The surface covered by this 63-residue minibinder is a mostly hydrophobic patch, formed by a helix and neighbouring loops and edged with charged side chains. It belongs to the PTS EIIA type-2 domain of multiphosphoryl transfer protein 2 from Escherichia coli. Nothing here is measured: the structures and outcomes all come from computational prediction.

Target sequence: PLVTAECITLESDWRSKEEVLKGMTDNLLLAGRCRYPRKLEADLWAREAVFSTGLGFSFAIPHSKSEHIEQSTISVARLQAPVRWGDDEAQFIIMLTLNKHAAGDQHMRIFSRLARRIMHEEFRNALVNAASADAIASLLQHE

Starting binder sequence: MTERERRLHRFVVATDEVRFEFVVPEDYAIDTFFLALKAIIKKMERDGDKDMELEVIYEPVGE

The predicted pose of the binder on its target:
């Protein structure tokens, strides 16, 4: 499964992009999805260096195709307060860590489906107001 | 980079107001899509638009 409650953090008190990326990759280790979280984090930072992944609407979608993720995973952090993300602010983080050896078009299907749903205020509000990690996981698996 | 990863893909991201069309190698598709999406969202924020139907086409192109 792409989404698991173990990689969904609600009411996070992480205060910076650095804390967010470190914590979210640590969660992937704890969920058995990554053996070397600092190497996975380095891949995410390498991608951020190309251009920042702040999206708008207080969302950010850090992402990487990485050899250090055992299974493609969508991770979520809902922060108590917005943090700086390049020239943007982000309070809802959806991190995509995609297995580098998976079928190539799968990655684009995942990203495009997520993008189409984020363009709707009802969906963004459902994510922001969700009562549990399971509710967020359900939202990300359904249209 | 494999032959499949170098294969060009036609990539369209469109709304009722704007259309972005790119021809890019497969492994650049996500970042190209992200840039187009970010541009659309920045315009929505400037205009006060809360919702947008997004059309996405992603298909291989013969070489």
């Amino acid at each position: 499964p792409l989404v698991t409650a173990e990689c969904i953090t609600l009411e996070s008190d992480w205060r910076s992009k650095e804390e967010v990326l470190k914590g979210m990759t640590d969660n992937l280790l704890l969920a058995g999805r990554c053996r070397y979280p600092r190497k996975l984090e380095a891949d995410l930072w390498a991608r951020e260096a190309v251009f920042s992944t702040g999206l708008g609407f207080s969302f950010a979608i850090p992402h990487s195709k990485s050899e250090h993720i055992e299974q493609s995973t969508i991770s979520v952090a809902r922060l108590q307060a917005p943090v700086r993300w390049g020239d943007d602010e982000a309070q809802f983080i959806i991190m995509l860590t995609l297995n580098k050896h998976a079928a190539g078009d799968q990655h684009m299907r995942i990203f495009s489906r997520l993008a189409r749903r984020i363009m709707h205020e009802e969906f963004r509000n459902a994510l922001v107001n969700a009562a549990s990690a399971d509710a967020i996981a359900s939202l990300l698996q359904h249209e | 980079m494999t032959e499949r990863e170098r294969r060009l893909h036609r990539f369209v991201v469109a709304t009722d107001e704007v259309r972005f069309e790119f021809v890019v190698p497969e492994d650049y598709a996500i970042d190209t899509f992200f840039l187009a999406l970010k541009a659309i969202i920045k315009k929505m924020e400037r205009d006060g638009d809360k919702d947008m139907e997004l059309e996405v086409i992603y298909e291989p192109v013969g070489e």

The binder lays its helix across the patch, with a loop and two strands alongside. Each mutant is made from, and compared with, the best design so far, initially this starting sequence.

## Mutant 1

Q: What does I30L/D31Q/M52Y/Y58F do?

A: It probably comes out behind in the prediction and is not kept. L30 reaches additional target residues, K65 and M108, while Y52 and F58 retain their partners. Neutral Q31 loses the aspartate's salt bridge to target R47 and hydrogen bond to target H63, a possible cost that this mutant does not isolate.

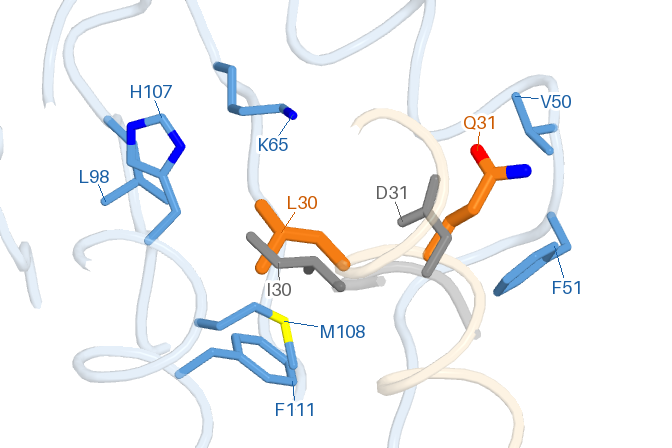
I30L/D31Q near target F51, K65 and M108, with old side chains gray, new ones orange and target residues blue. Each close-up shows one of several predicted models, with close polar atoms joined by dashes; some don't hold up in repeat predictions, and the text doesn't count them.

## Mutant 2

Q: How does I30Y/D31Y/F33Q/E45F fare, all within the helix?

A: It is predicted to weaken binding greatly and is dropped. Y30 and Q33 gain hydrogen bonds to target H107 and S112, respectively. However, Y31 gives up the salt bridge, Q33 no longer reaches target A115, and F45 loses the glutamate's hold on target G56 and F57. The new bonds apparently cannot compensate.

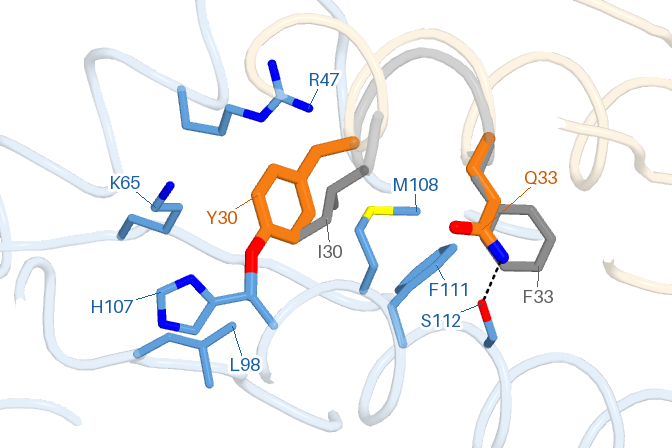
I30Y/F33Q beside target H107, M108, F111 and S112.

## Mutant 3

Q: What follows from R4N/F34V/I41V/D51Y?

A: The prediction is about level, so the start stays. V34 trades target T53 and L55 for I61, and V41 keeps the isoleucine's partners. In the loop, Y51 meets target H120, shedding both a hydrogen bond and a like-charge encounter with target E121, effects that may cancel. Binder position 4 has no lasting contact either way.

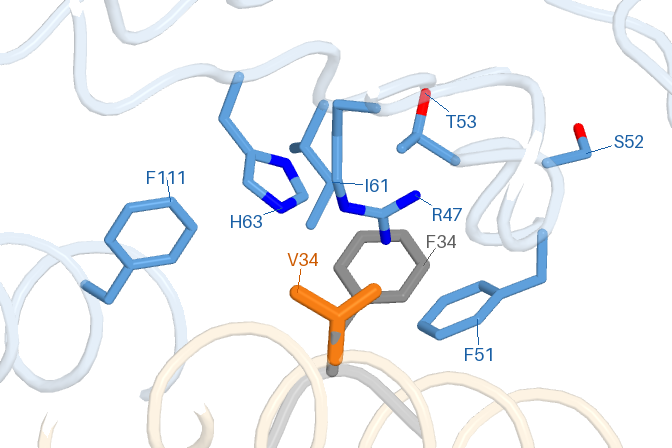
F34V among target F51, T53, I61, H63 and F111.

## Mutant 4

Q: Does F33Y/K38H alter the prediction?

A: It roughly ties and is set aside. Y33 preserves the ring's contacts along the target helix and adds a hydrogen bond to target S112. H38 replaces the salt bridge to target D88 with a hydrogen bond and touches target L55 instead of bonding to G54. Gains and losses may balance.

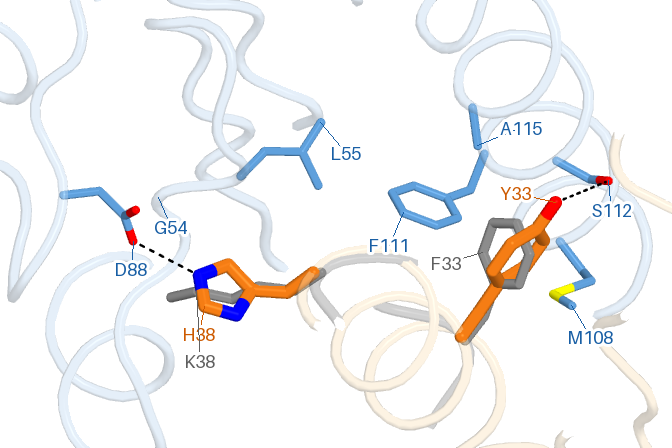
F33Y/K38H with target G54, L55, D88 and S112.

## Mutant 5

Q: What happens with M44Y/E53F?

A: It is far inferior by the score and is discarded. M44, in the binder helix, lies against target F57 and M119, whereas tyrosine retains only M119. In the loop, F53 loses the glutamate's contact with target H120. Neither ring finds a new partner, and either could be responsible.

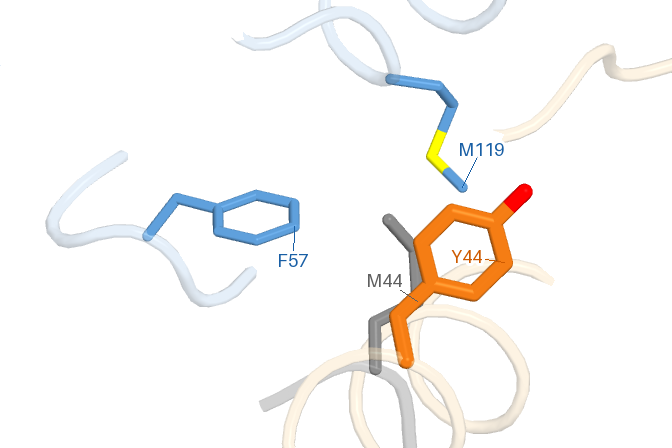
M44Y beside target F57 and M119.

## Mutant 6

Q: And F11M/F34T/L35F/M44Y?

A: Predicted binding is about unchanged, and nothing is kept. M11 still meets target M108, and F35 target F51. The small T34 loses target T53, L55 and F111, while Y44 has no stable partner. New polar contacts, including binder R4 with target D105, may compensate. M44Y is evidently tolerable in this combination.

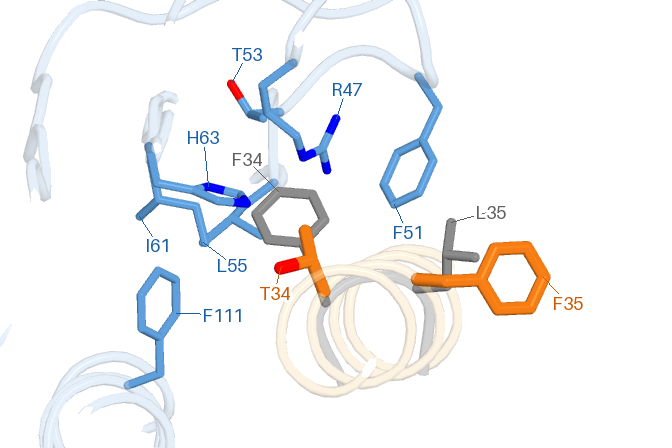
F34T/L35F near target F51, L55, H63 and F111.

## Mutant 7

Q: Where does L35W/V56R land?

A: It comes out behind in the prediction, leaving the start in place. W35 touches target F51, as leucine does. On the binder strand, R56 meets target R116 instead of S112, and nearby binder Y58 loses target M108. Bringing two positive side chains together may be unfavorable, though the tryptophan's bulk could also matter.

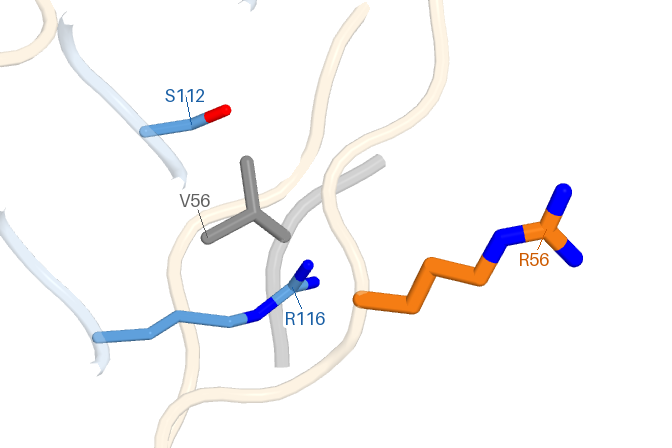
V56R with target S112 and R116.

## Mutant 8

Q: What does I41M do alone?

A: It is about even by the score and is not adopted. Methionine keeps target L55, F57 and M119 and exchanges target G56 for I118. Together with the earlier valine, this suggests that the helix position accepts hydrophobic side chains of several shapes.

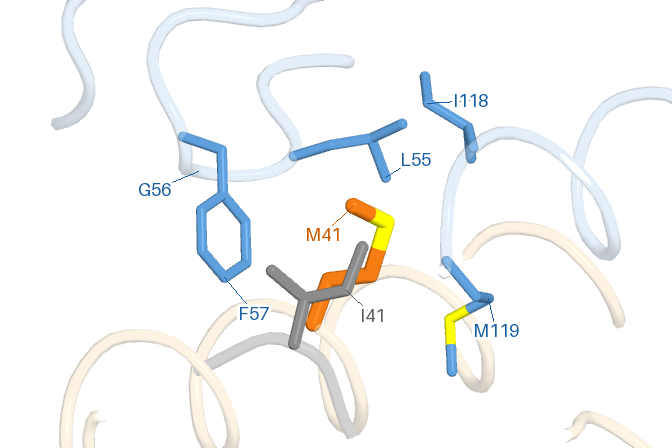
I41M among target L55, G56, F57, I118 and M119.

## Mutant 9

Q: How does L35D/L37F compare?

A: It is predicted to strengthen binding slightly and becomes the best design so far. D35 stays against target F51 and adds a salt bridge to target R47. F37 retains target L55, A115 and M119 and extends to I118. Charge pairing at the edge or fuller hydrophobic packing in the middle could explain the gain.

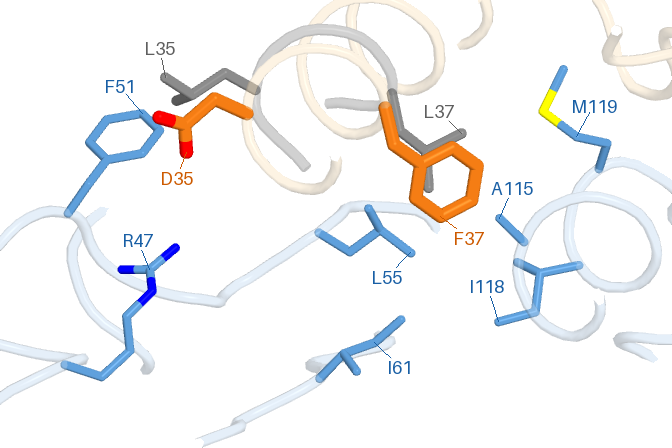
L35D/L37F near target R47, F51, L55, I118 and M119.

## Mutant 10

Q: What is the effect of E53P in the loop?

A: It is expected neither to help nor to hurt, so glutamate stays. E53 only grazes target H120, and proline just brushes target M119 and H120. With so little contact, this position seems able to lose its charge and accept a stiffer backbone.

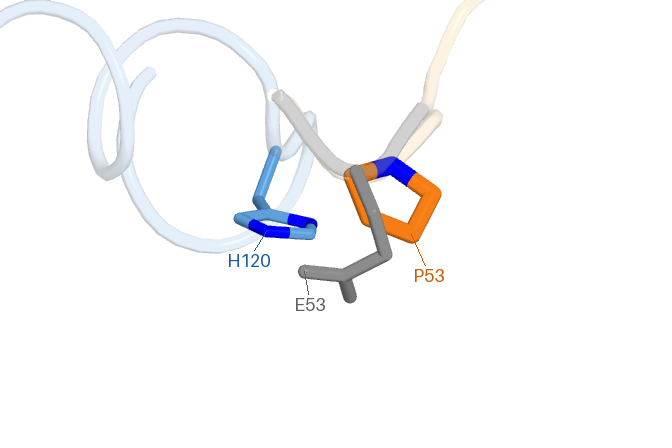
E53P beside target H120.

## Mutant 11

Q: What comes of K38Y/V56Q?

A: It falls far behind in the prediction and is dropped. K38 bonds to the backbone of target S52 and G54 and pairs with target D88; tyrosine exchanges all this for contact with target F51. Q56 gains a hydrogen bond to target S112 but loses R116. A poorly fitting ring, a longer polar strand residue, or both may be the cause.

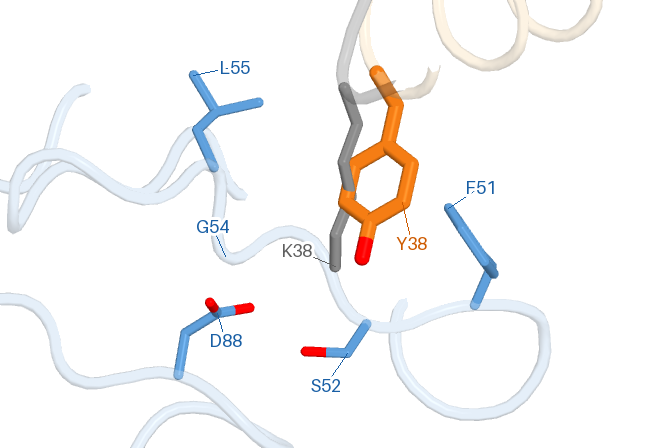
K38Y near target F51, S52, G54 and D88.

## Mutant 12

Q: How about E26D/F37W/K38Y/L54V?

A: This set is expected to hurt and is not kept. D26 still touches target G104, and W37 trades target M119 for I61. Y38 now hydrogen-bonds to target D88, without the lysine's charge. The shorter V54 keeps target M119 but loses A115 and R116, perhaps loosening the binder loop. No single change can be blamed.

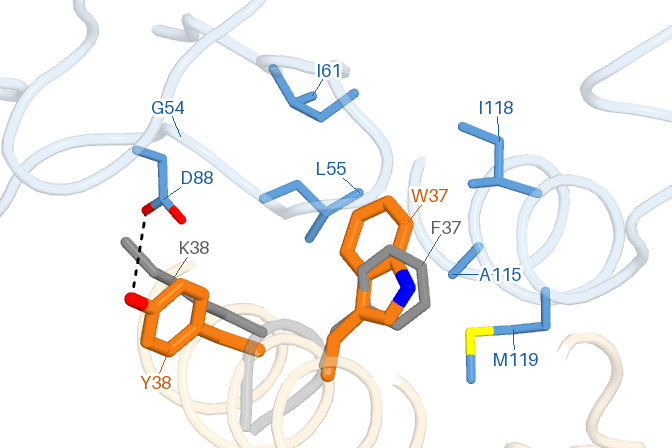
F37W/K38Y among target L55, I61, D88 and M119.

## Mutant 13

Q: Does K38R/D51S shift the outcome?

A: It finishes about level in the prediction and is set aside. Arginine preserves the salt bridge to target D88 and the bond to target G54. S51 keeps the hydrogen bond to the backbone of target E121 while removing a nearby like charge. Any relief may be offset elsewhere, as binder D35 loses its pairing with target R47.

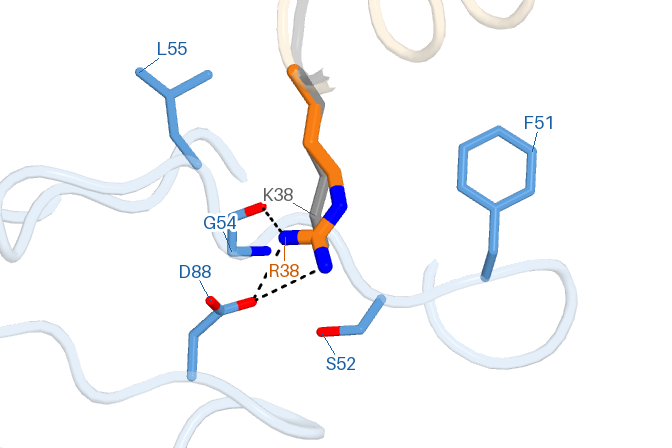
K38R with target S52, G54 and D88.

## Mutant 14

Q: What does K38L do by itself?

A: Predicted binding hardly moves, and lysine stays. Leucine gives up the lysine's polar bonds and rests against target L55, while binder D31 loses its links to target R47 and H63. Hydrophobic contact may make up the difference, and neither lost salt bridge appears essential here.

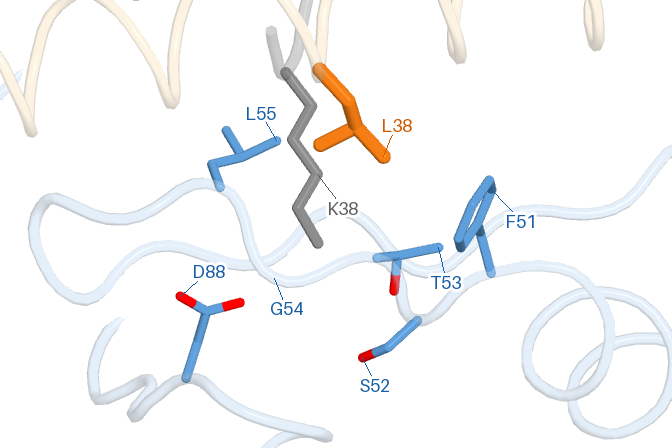
K38L near target G54, L55 and D88.

## Mutant 15

Q: How does D27A/K38R/D51S/E63Q fare?

A: It is slightly superior by the score, and all four changes carry forward. A27 keeps a backbone hydrogen bond to target K65 but loses the salt bridge, and binder position 63 has no lasting contact before or after. R38 and S51 behave much as in mutant 13, with R38 also touching target L55. That comparison points to a role for D27A or E63Q, but their contacts do not explain it.

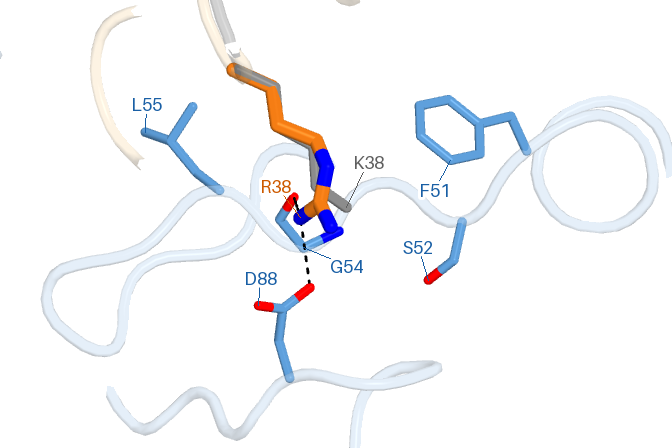
K38R beside target G54, L55 and D88.

## Mutant 16

Q: What happens with F11L on the first strand?

A: It is predicted to strengthen binding and becomes the best design so far. In the preceding best, F11 makes no consistent contact with the target, whereas leucine settles against target M108. Binder A29 loses its contact with that methionine. The gain belongs to this one change, perhaps because the branched side chain fits there more easily than a ring.

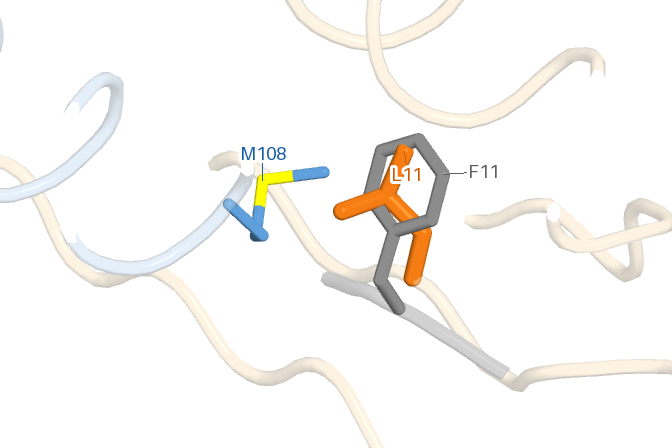
F11L beside target M108.

## Mutant 17

Q: What does A29I do?

A: It roughly ties by the score, so alanine stays. A29 only skims target M108. Isoleucine makes fuller contact, but binder L11 then loses its own, suggesting that the two positions compete for the same methionine.

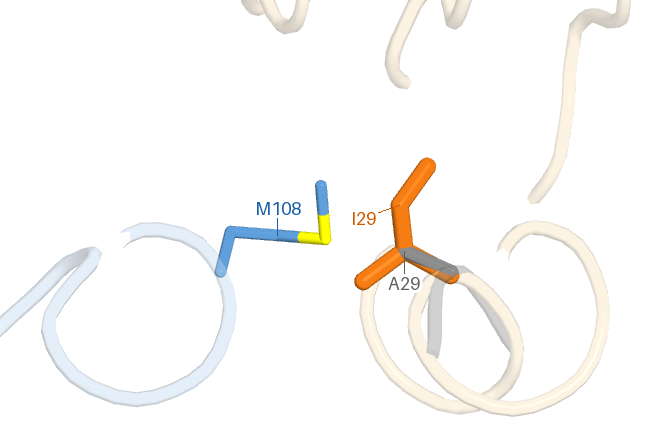
A29I beside target M108.

## The overall best design

Mutant 16 is the overall best, carrying F11L/D27A/L35D/L37F/K38R/D51S/E63Q. It comes out far ahead of the start in the prediction, and its interface is modelled with confidence.

Final binder sequence: MTERERRLHRLVVATDEVRFEFVVPEAYAIDTFFDAFRAIIKKMERDGDKSMELEVIYEPVGQ

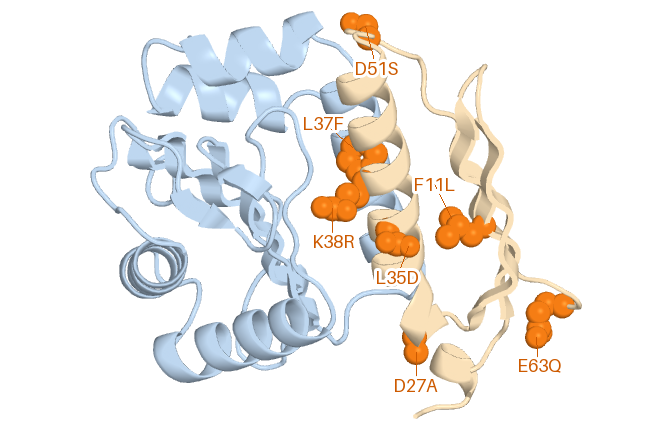
The whole final complex, with the target pale blue, the binder pale orange and side chains that differ from the start as orange spheres.

## What this target wants

The predictions favor a hydrophobic helix face. Binder I30 and F33 cover target M108 and F111, F34 spans target F51, L55 and H63, and F37, I41 and M44 share the patch around target L55, F57 and M119. Binder L54 and V56 extend the cover along the target helix. Leucine at binder position 11, against target M108, is the only change that helps the prediction when tested alone. Binder positions 34 and 41 tolerate smaller residues in the combinations tried.

At the edge, the favored design sets binder D31 against target R47, binder R38 and K42 against target D88, and neutral S51 beside target E121. Binder K50 and M52 hold the loop through backbone hydrogen bonds. Individual salt bridges seem negotiable, since leucine also serves at binder position 38.

The predictions argue against tyrosine at binder position 38, long polar residues at 56, replacing I30 and D31 together, and the sets containing E45F or E53F. Each warning comes from mutants with several changes, so it applies most firmly to those combinations.